# Mutating a minibinder against a Synechococcus COQ10 START domain protein

The target is the coenzyme Q-binding protein COQ10 START domain-containing protein from an unclassified Synechococcus.

Target sequence: MLFLLLTPQPVEPPPLRPALQRVQTSSRVQLLRRGEQATLSMQVPVPIDRAWAVLTNYARTFAAMQDVAAVQLVSRQGQKLRLKQVLQAPYTFGLRINVLLEGEENPQSRSLRYRLVRGENIRALSGEWTLTQDAGGTLVRHTIRLQPEIPGLLQSSFRSLHDASLRQSFETLRQLMLGPALSDNRVPSNSATTTTTPSPLSVKAKG

Starting binder sequence: MSIFEHFNNEELDVFIDAFRAVKRARAEGREPETAFERFFEKHFSNAQLDEMERLIQAIKRRNRLAAGED

Modelled complex:
Amino acid sequence: MLFLLLTPQPVEPPPLRPALQRVQTSSRVQLLRRGEQATLSMQVPVPIDRAWAVLTNYARTFAAMQDVAAVQLVSRQGQKLRLKQVLQAPYTFGLRINVLLEGEENPQSRSLRYRLVRGENIRALSGEWTLTQDAGGTLVRHTIRLQPEIPGLLQSSFRSLHDASLRQSFETLRQLMLGPALSDNRVPSNSATTTTTPSPLSVKAKG
Amino acid sequence: MSIFEHFNNEELDVFIDAFRAVKRARAEGREPETAFERFFEKHFSNAQLDEMERLIQAIKRRNRLAAGED
């Protein structure tokens, strides 16, 4: 296996350098966009309970994503949660955008729905995560709808930038589900990052 | 590696128009009219808007040369 030859690029490239900072499985993230809605899916060869624990460890998981500058669980009441995020990415034009999300976990069906309570320059944001166990592990699916407050002429390029960020976040999530990033250095309290079932909501997907 | 490199020249003009609208609104003591313009008013000084416009103009020039235009 030759890394130089097995690392496709966005295009041609001849993928150029062995790693344009991409994981080799990035082509396994499927993205279908229909207007303001994007649906992403990927297959991860891990048990569904592990995938759920990673997804719902909101503070750790979403803080690892490149478009999240900060994340904080604000409150939890049963299956309902509120989460603050600060987004910063090319699709935010490099600026820090504060959002407050509320979500609802359904641990039995391994699903999480969320919507925007308040956000800077965002007309609407909502989505749903679902995990389904299959023969190869876990199918991870995320549907997100985001309506930014920007001129119509910029909408297509915004969606393209958002798609790129969504793919990158999915790749990060995949690596967290596959890898033992939780077993990194020792902070004594570092021991059980993915221990629990339901965790505080930390949905920043995208948006 | 600028965020503006993701946009074509027509889109880049939308940014320039917004920056100029912010500077005009400031000079006239009023708020900009659109949410997009107010976003930049909230986050950037006139000097920063001027610098971003200079960057955009350079990118537009580069894009025109790549397309065979002047």

Nothing here is measured; every structure and outcome is a prediction.

## Trial 1

With phenylalanine in place of His6, the binder scores above the starting design. The histidine, in the binder's opening loop, rests on target Leu161. In a shifted pose, phenylalanine keeps that contact and also reaches target Ser157 and Ser160. Its nonpolar ring may cover this part of the target helix better, though the shift could also contribute. The mutation is kept.

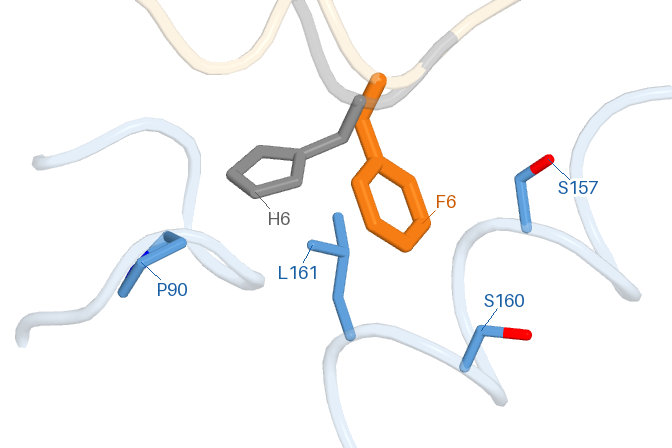
Phenylalanine (orange) in place of binder His6 (gray), with target Pro90, Ser157, Ser160 and Leu161 in blue. These views use one predicted model apiece and draw its polar contacts as dashes; the description keeps to bonds found in a majority of the models.

## Trial 2

Alanine in place of Phe6, together with glutamate in place of Lys42, scores far below the best design so far. The pose shifts, and alanine reaches only target Leu161. On binder helix 2, the salt bridge from Lys42 to target Glu120 disappears, and the new glutamate would be expected to repel that residue. Either loss could matter, and both mutations are dropped.

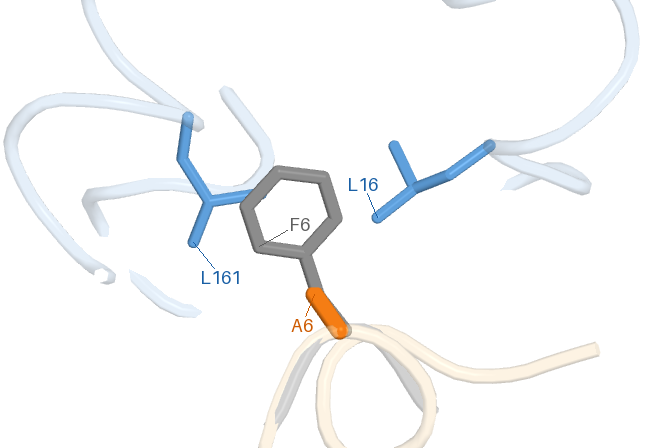
Alanine in place of binder Phe6, with the old binder laid onto the new pose beside target Leu16 and Leu161.

## Trial 3

A variant with aspartate in place of Asn8 and arginine in place of Lys42 scores above the best design so far. Binder position 8 has no lasting target contact before or after. Arginine preserves the salt bridge to target Glu120, lies against that residue and adds a hydrogen bond to target Asn121. Its broad guanidinium group suits such neighboring polar partners, but the effects of the two mutations are not separated. Both carry forward.

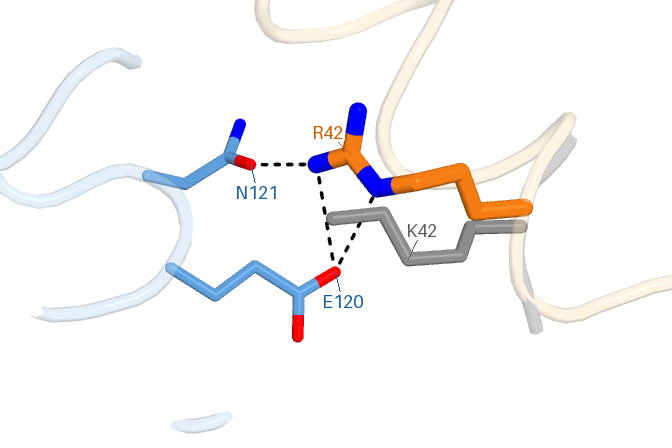
Arginine in place of binder Lys42, with target Glu120 and Asn121.

## Trial 4

Aspartate in place of Glu5 scores about level with the best design so far. The pose shifts, but neither side chain holds a contact with the target from this loop position, and the charge is unchanged. Glu5 stays.

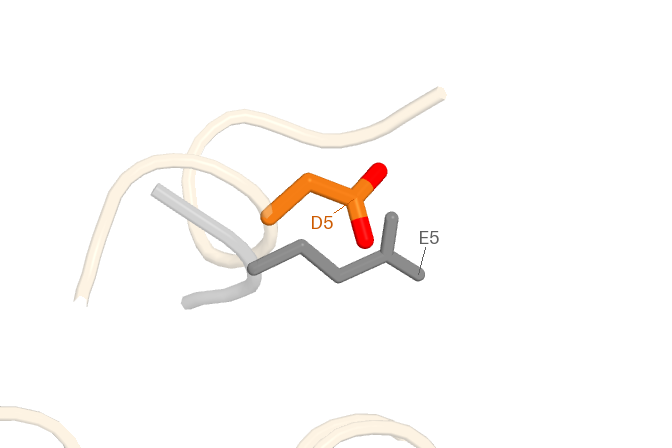
Aspartate in place of binder Glu5, with no target residue near enough to draw.

## Trial 5

With leucine in place of Phe7, the variant scores below the best design so far. The phenylalanine lies against target Leu154 and Ser157, whereas leucine only grazes Ser157. As the pose shifts, binder Phe6 leaves target Ser157, and binder Phe39 and Arg42 stop packing against target Glu120. The smaller side chain may seat the loop less well in this setting. Phe7 is retained.

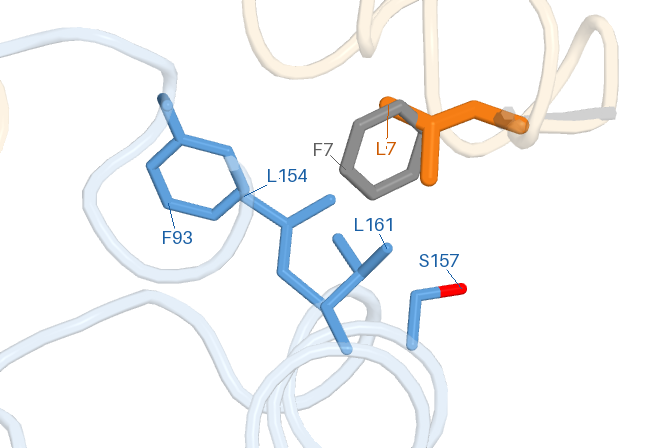
Leucine in place of binder Phe7, with target Phe93, Leu154, Ser157 and Leu161.

## Trial 6

Aspartate in place of Ala35 scores far below the best design so far and is discarded. The alanine, on binder helix 2, touches target Glu149 while its backbone hydrogen-bonds to target Asn121. The variant cannot be placed reliably, so its contacts are unknown. A larger, negative side chain plausibly crowds this close approach and repels Glu149.

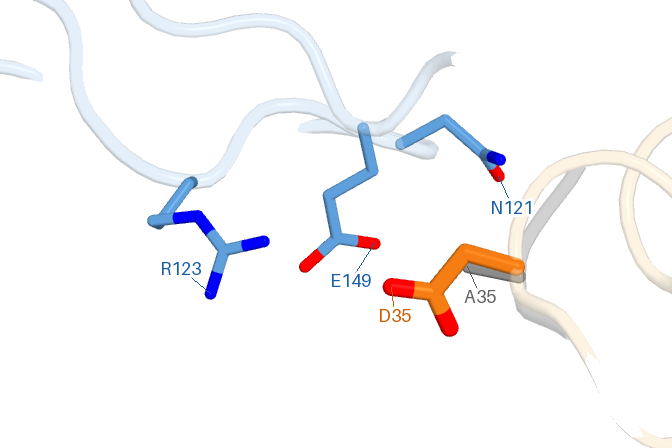
Aspartate in place of binder Ala35, laid onto the earlier design's pose with target Asn121, Arg123 and Glu149.

## Trial 7

Combining asparagine in place of Phe6 with tyrosine in place of Phe40 gives a variant that scores below the best design so far. Asparagine keeps target Leu161 but loses Ser157. Tyrosine reaches target Leu95 from a previously unengaged position on binder helix 2, and binder Phe7 gains target Leu161. These additions do not yield a net benefit, though which mutation carries the cost is unresolved. Neither is kept.

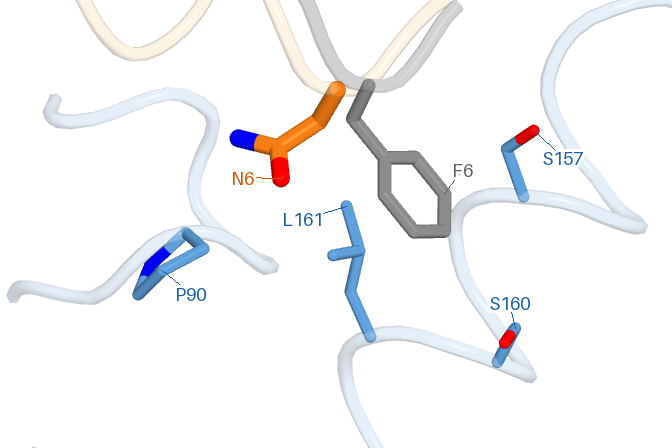
Asparagine in place of binder Phe6, with target Pro90, Ser157, Ser160 and Leu161.

## Trial 8

With histidine in place of Phe36 and tyrosine in place of Phe39, the binder scores far below the best design so far. Binder Phe36 sits in a hydrophobic patch formed by target Phe93, Ile150, Pro151 and Leu154. One helical turn along, Phe39 meets target Leu95, Ile97, Glu120 and Asn121. No dependable pose emerges for the variant. Both mutations introduce polar groups that may be costly to bury, and both are dropped.

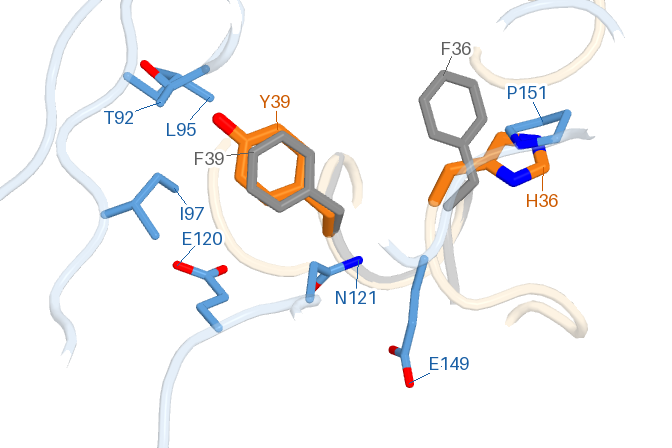
Tyrosine in place of binder Phe39 and histidine in place of Phe36, laid onto the earlier design's pose near target Leu95, Ile97, Glu120, Asn121 and Pro151.

## Trial 9

Leucine in place of Phe7, now with leucine in place of Phe15, scores about the same as the best design so far. Leu7 only brushes target Leu154 and Ser157. On binder helix 1, Leu15 keeps target Phe93 but loses Leu154. The pose shifts, bringing binder Phe39 and Phe40 against target Phe93. Since Leu7 alone is unfavorable, Leu15 appears to compensate, perhaps through this repacking. The pair is not adopted.

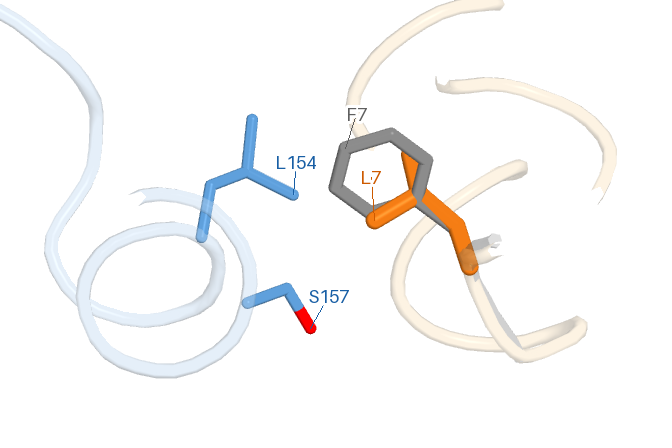
Leucine in place of binder Phe7, with the old binder laid onto the new pose beside target Leu154 and Ser157.

## Trial 10

Aspartate in place of Glu11 and glutamine in place of Phe39 together score far below the best design so far. Glu11, on binder helix 1, lies against target Leu154 and hydrogen-bonds to target Ser157. The variant's placement is too uncertain to assign contacts. Aspartate may be too short for that bond, and polar glutamine may be a poor partner for target Leu95 and Ile97. Neither goes forward.

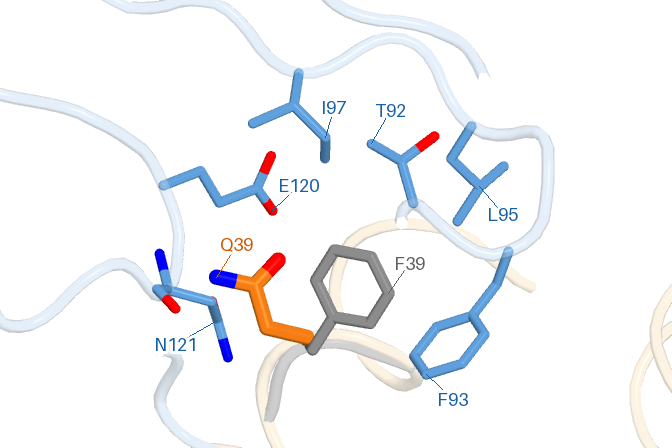
Glutamine in place of binder Phe39, laid onto the earlier design's pose near target Phe93, Leu95, Ile97, Glu120 and Asn121.

## Trial 11

A binder carrying tyrosine in place of Phe15 and leucine in place of Phe39 scores below the best design so far. Tyrosine retains target Phe93 and Leu154, but brings a hydroxyl toward these nonpolar residues. Leucine keeps target Leu95 and Asn121, gains Phe93 and gives up Ile97 and Glu120. Binder Phe6 also loses target Ser157. This trial alone cannot apportion the decline, and the pair is set aside.

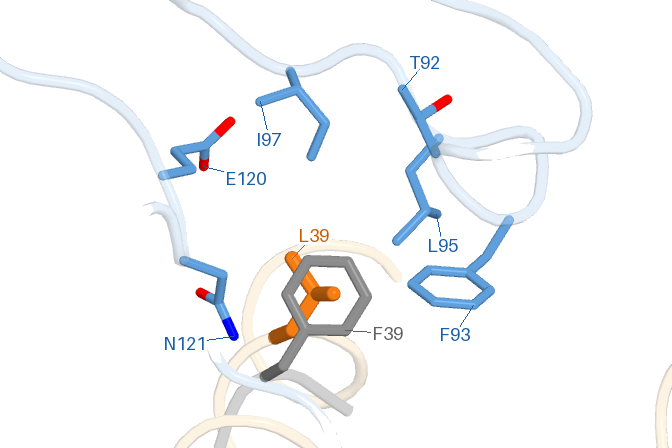
Leucine in place of binder Phe39, with target Thr92, Phe93, Leu95, Ile97, Glu120 and Asn121.

## Trial 12

With leucine in place of Ala18 and leucine in place of Phe39, the variant scores roughly even with the best design so far. Position 18, on binder helix 1, makes no consistent target contact either way. Leu39 holds target Leu95, Glu120 and Asn121 but not Ile97. Elsewhere, binder Phe6 trades target Ser157 for Pro90, binder Phe7 and Phe40 gain target Leu161 and Leu95 respectively, and binder Arg42 no longer packs against target Glu120. The variant is not carried forward.

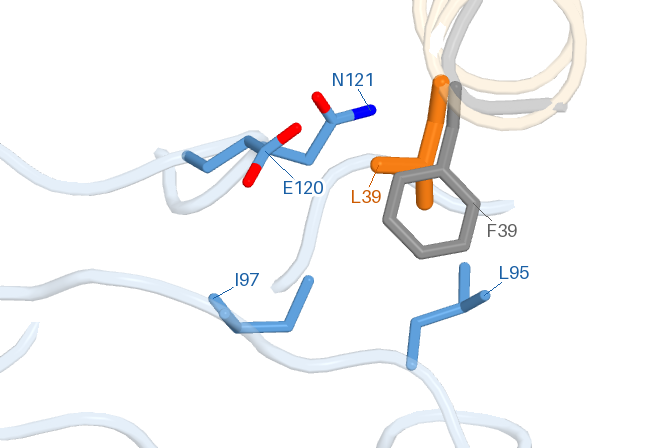
Leucine in place of binder Phe39, with the old binder laid onto the new pose beside target Leu95, Ile97, Glu120 and Asn121.

## Trial 13

Glutamine in place of His43 scores below the best design so far. Both side chains touch target Leu95 from the end of binder helix 2, but only histidine contacts and hydrogen-bonds to target Glu120. Binder Phe39 and Arg42 also lose Glu120, including the salt bridge, which suggests that histidine helps organize this polar cluster. His43 stays.

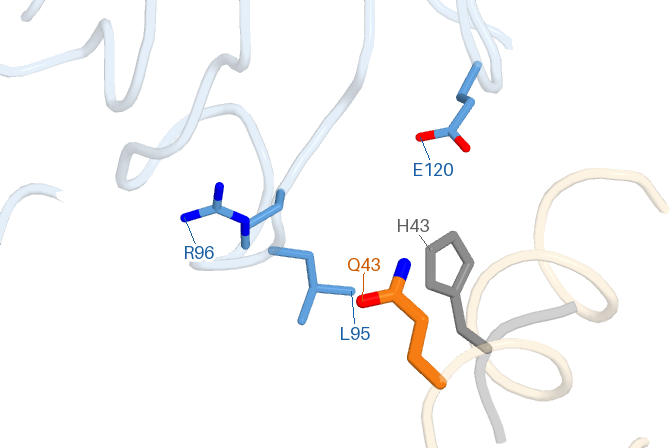
Glutamine in place of binder His43, with target Leu95, Arg96 and Glu120.

## Trial 14

With tryptophan in place of Phe36, the binder scores far below the best design so far. It adopts a different pose, in which tryptophan keeps target Pro151 but loses Phe93, Ile150 and Leu154. The double ring is probably too bulky for the space that phenylalanine fills. The mutation is discarded.

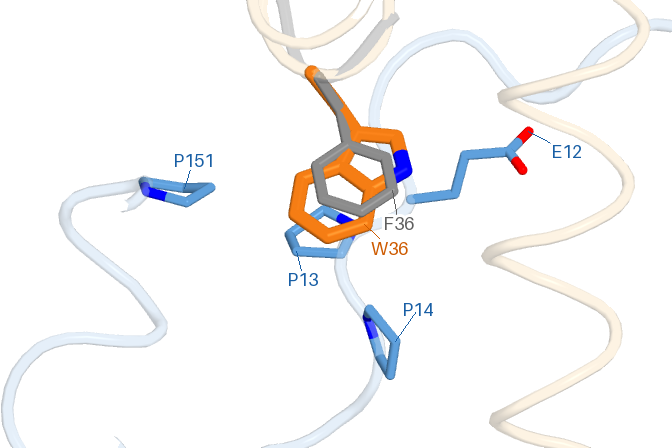
Tryptophan in place of binder Phe36, with the old binder laid onto the new pose beside target Glu12, Pro13, Pro14 and Pro151.

## Trial 15

Tyrosine in place of Glu11 scores far below the best design so far and is dropped. There is no trustworthy pose for this variant. Glutamate can lay its flexible stem on target Leu154 while accepting a hydrogen bond from target Ser157, a geometry that a large, rigid ring probably cannot reproduce.

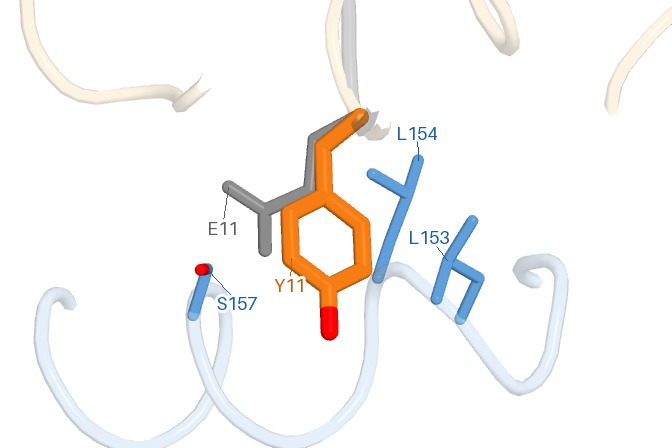
Tyrosine in place of binder Glu11, laid onto the earlier design's pose with target Leu153, Leu154 and Ser157.

## Trial 16

On its own, leucine in place of Phe39 scores above the best design so far and is kept. Leucine retains target Leu95 and Asn121 while releasing Ile97 and Glu120. Binder Phe6 moves from target Ser157 to Pro90, and binder Phe7 gains target Leu161. The local contacts do not explain the gain, though a smaller hydrophobic residue may let the opening loop settle better. Trials 11 and 12 make this same mutation in the same parent, so binder Tyr15 and Leu18 each appear to cost its benefit.

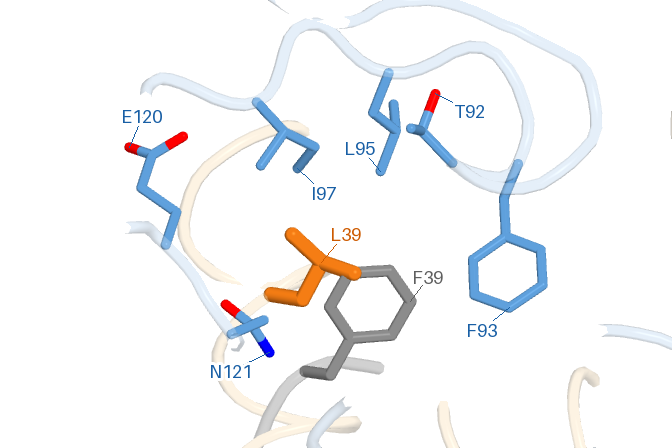
Leucine in place of binder Phe39, beside target Thr92, Phe93, Leu95, Ile97, Glu120 and Asn121.

## Trial 17

Leucine in place of Glu10 scores on a par with the best design so far. The glutamate, on binder helix 1, only skims target Leu153, and leucine finds no stable contact. Extra hydrophobicity seems to go unused at this edge, and Glu10 remains.

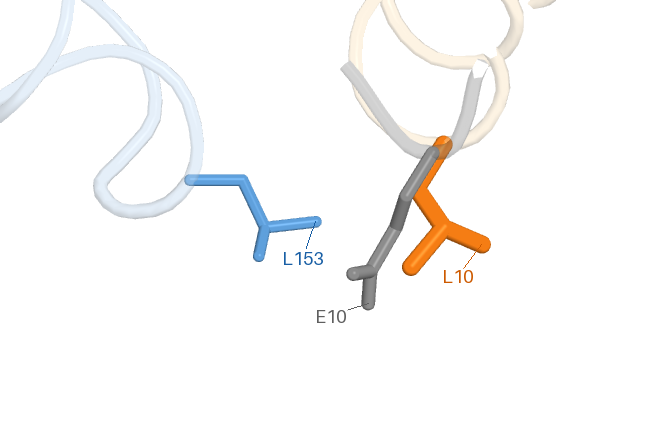
Leucine in place of binder Glu10, with target Leu153.

## Trial 18

Serine in place of Phe6, paired with isoleucine in place of Phe44, scores about the same as the best design so far. Phe6 contacts target Val11, Pro90 and Leu161, whereas serine, in a shifted pose, lightly touches target Ser157 and Leu161. Isoleucine, just past binder helix 2, preserves the contact with target Leu95. The contacts do not explain why losing the ring at position 6 is tolerated here. Neither mutation is kept.

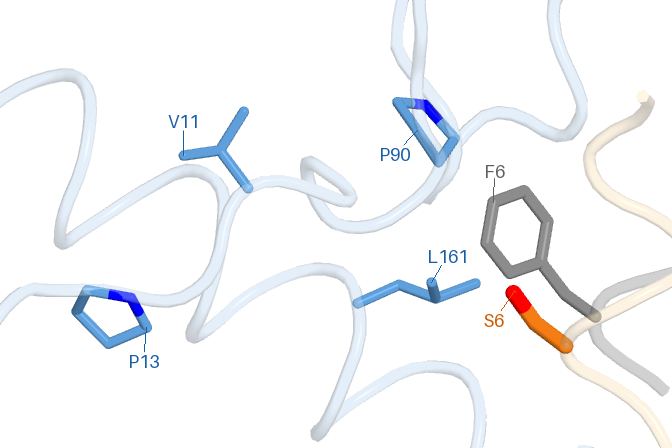
Serine in place of binder Phe6, with target Val11, Pro13, Pro90 and Leu161.

## The final design

The best design overall comes from trial 16. It carries phenylalanine in place of His6, aspartate in place of Asn8, leucine in place of Phe39 and arginine in place of Lys42. It scores far above the starting design, and its interface is predicted with confidence.

Final binder sequence: MSIFEFFDNEELDVFIDAFRAVKRARAEGREPETAFERLFERHFSNAQLDEMERLIQAIKRRNRLAAGED

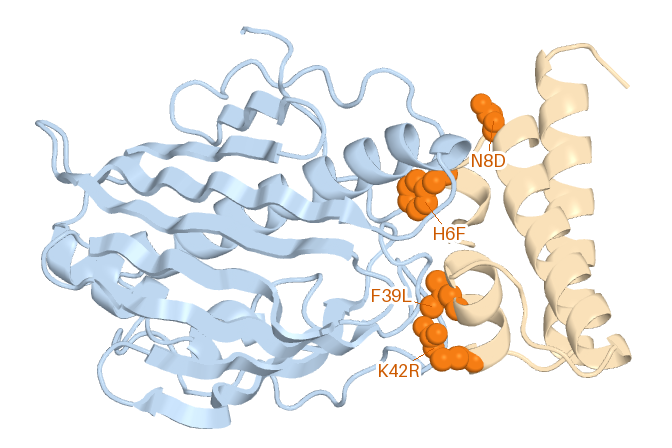
The whole final complex, with the target pale blue, the binder pale orange and side chains that differ from the start as orange spheres.

## What the predictions favor

The predictions favor well-sized nonpolar side chains over the surface around target Phe93, Leu95, Pro151, Leu154 and Leu161. On binder helix 2, that means phenylalanine rather than tryptophan at 36, and leucine rather than phenylalanine at 39. Binder Phe7 and Phe15 cover target Phe93 and Leu154, supported by the untested Ile3 and Val14. Leucine at 7 is tolerated only alongside leucine at 15. Phenylalanine is preferred to histidine at binder position 6, although serine there is tolerated together with isoleucine at 44.

The favored polar residues on the binder are glutamate at 11, bonded to target Ser157, and arginine at 42 with histidine at 43, near target Glu120 and Asn121. Arg42 is never tested apart from Asp8. In the final model its steady contact is the hydrogen bond to target Asn121, while His43 rests on target Leu95. Small alanine suits binder position 35, where the backbone also bonds to target Asn121.

The binder mutations to avoid, on these predictions, are aspartate at 35, tryptophan at 36, tyrosine at 11 or 15, and glutamine at 43. More polar residues at 36 and 39, a shorter acid at 11 and a negative charge at 42 also look unfavorable, though that evidence comes only from paired mutations.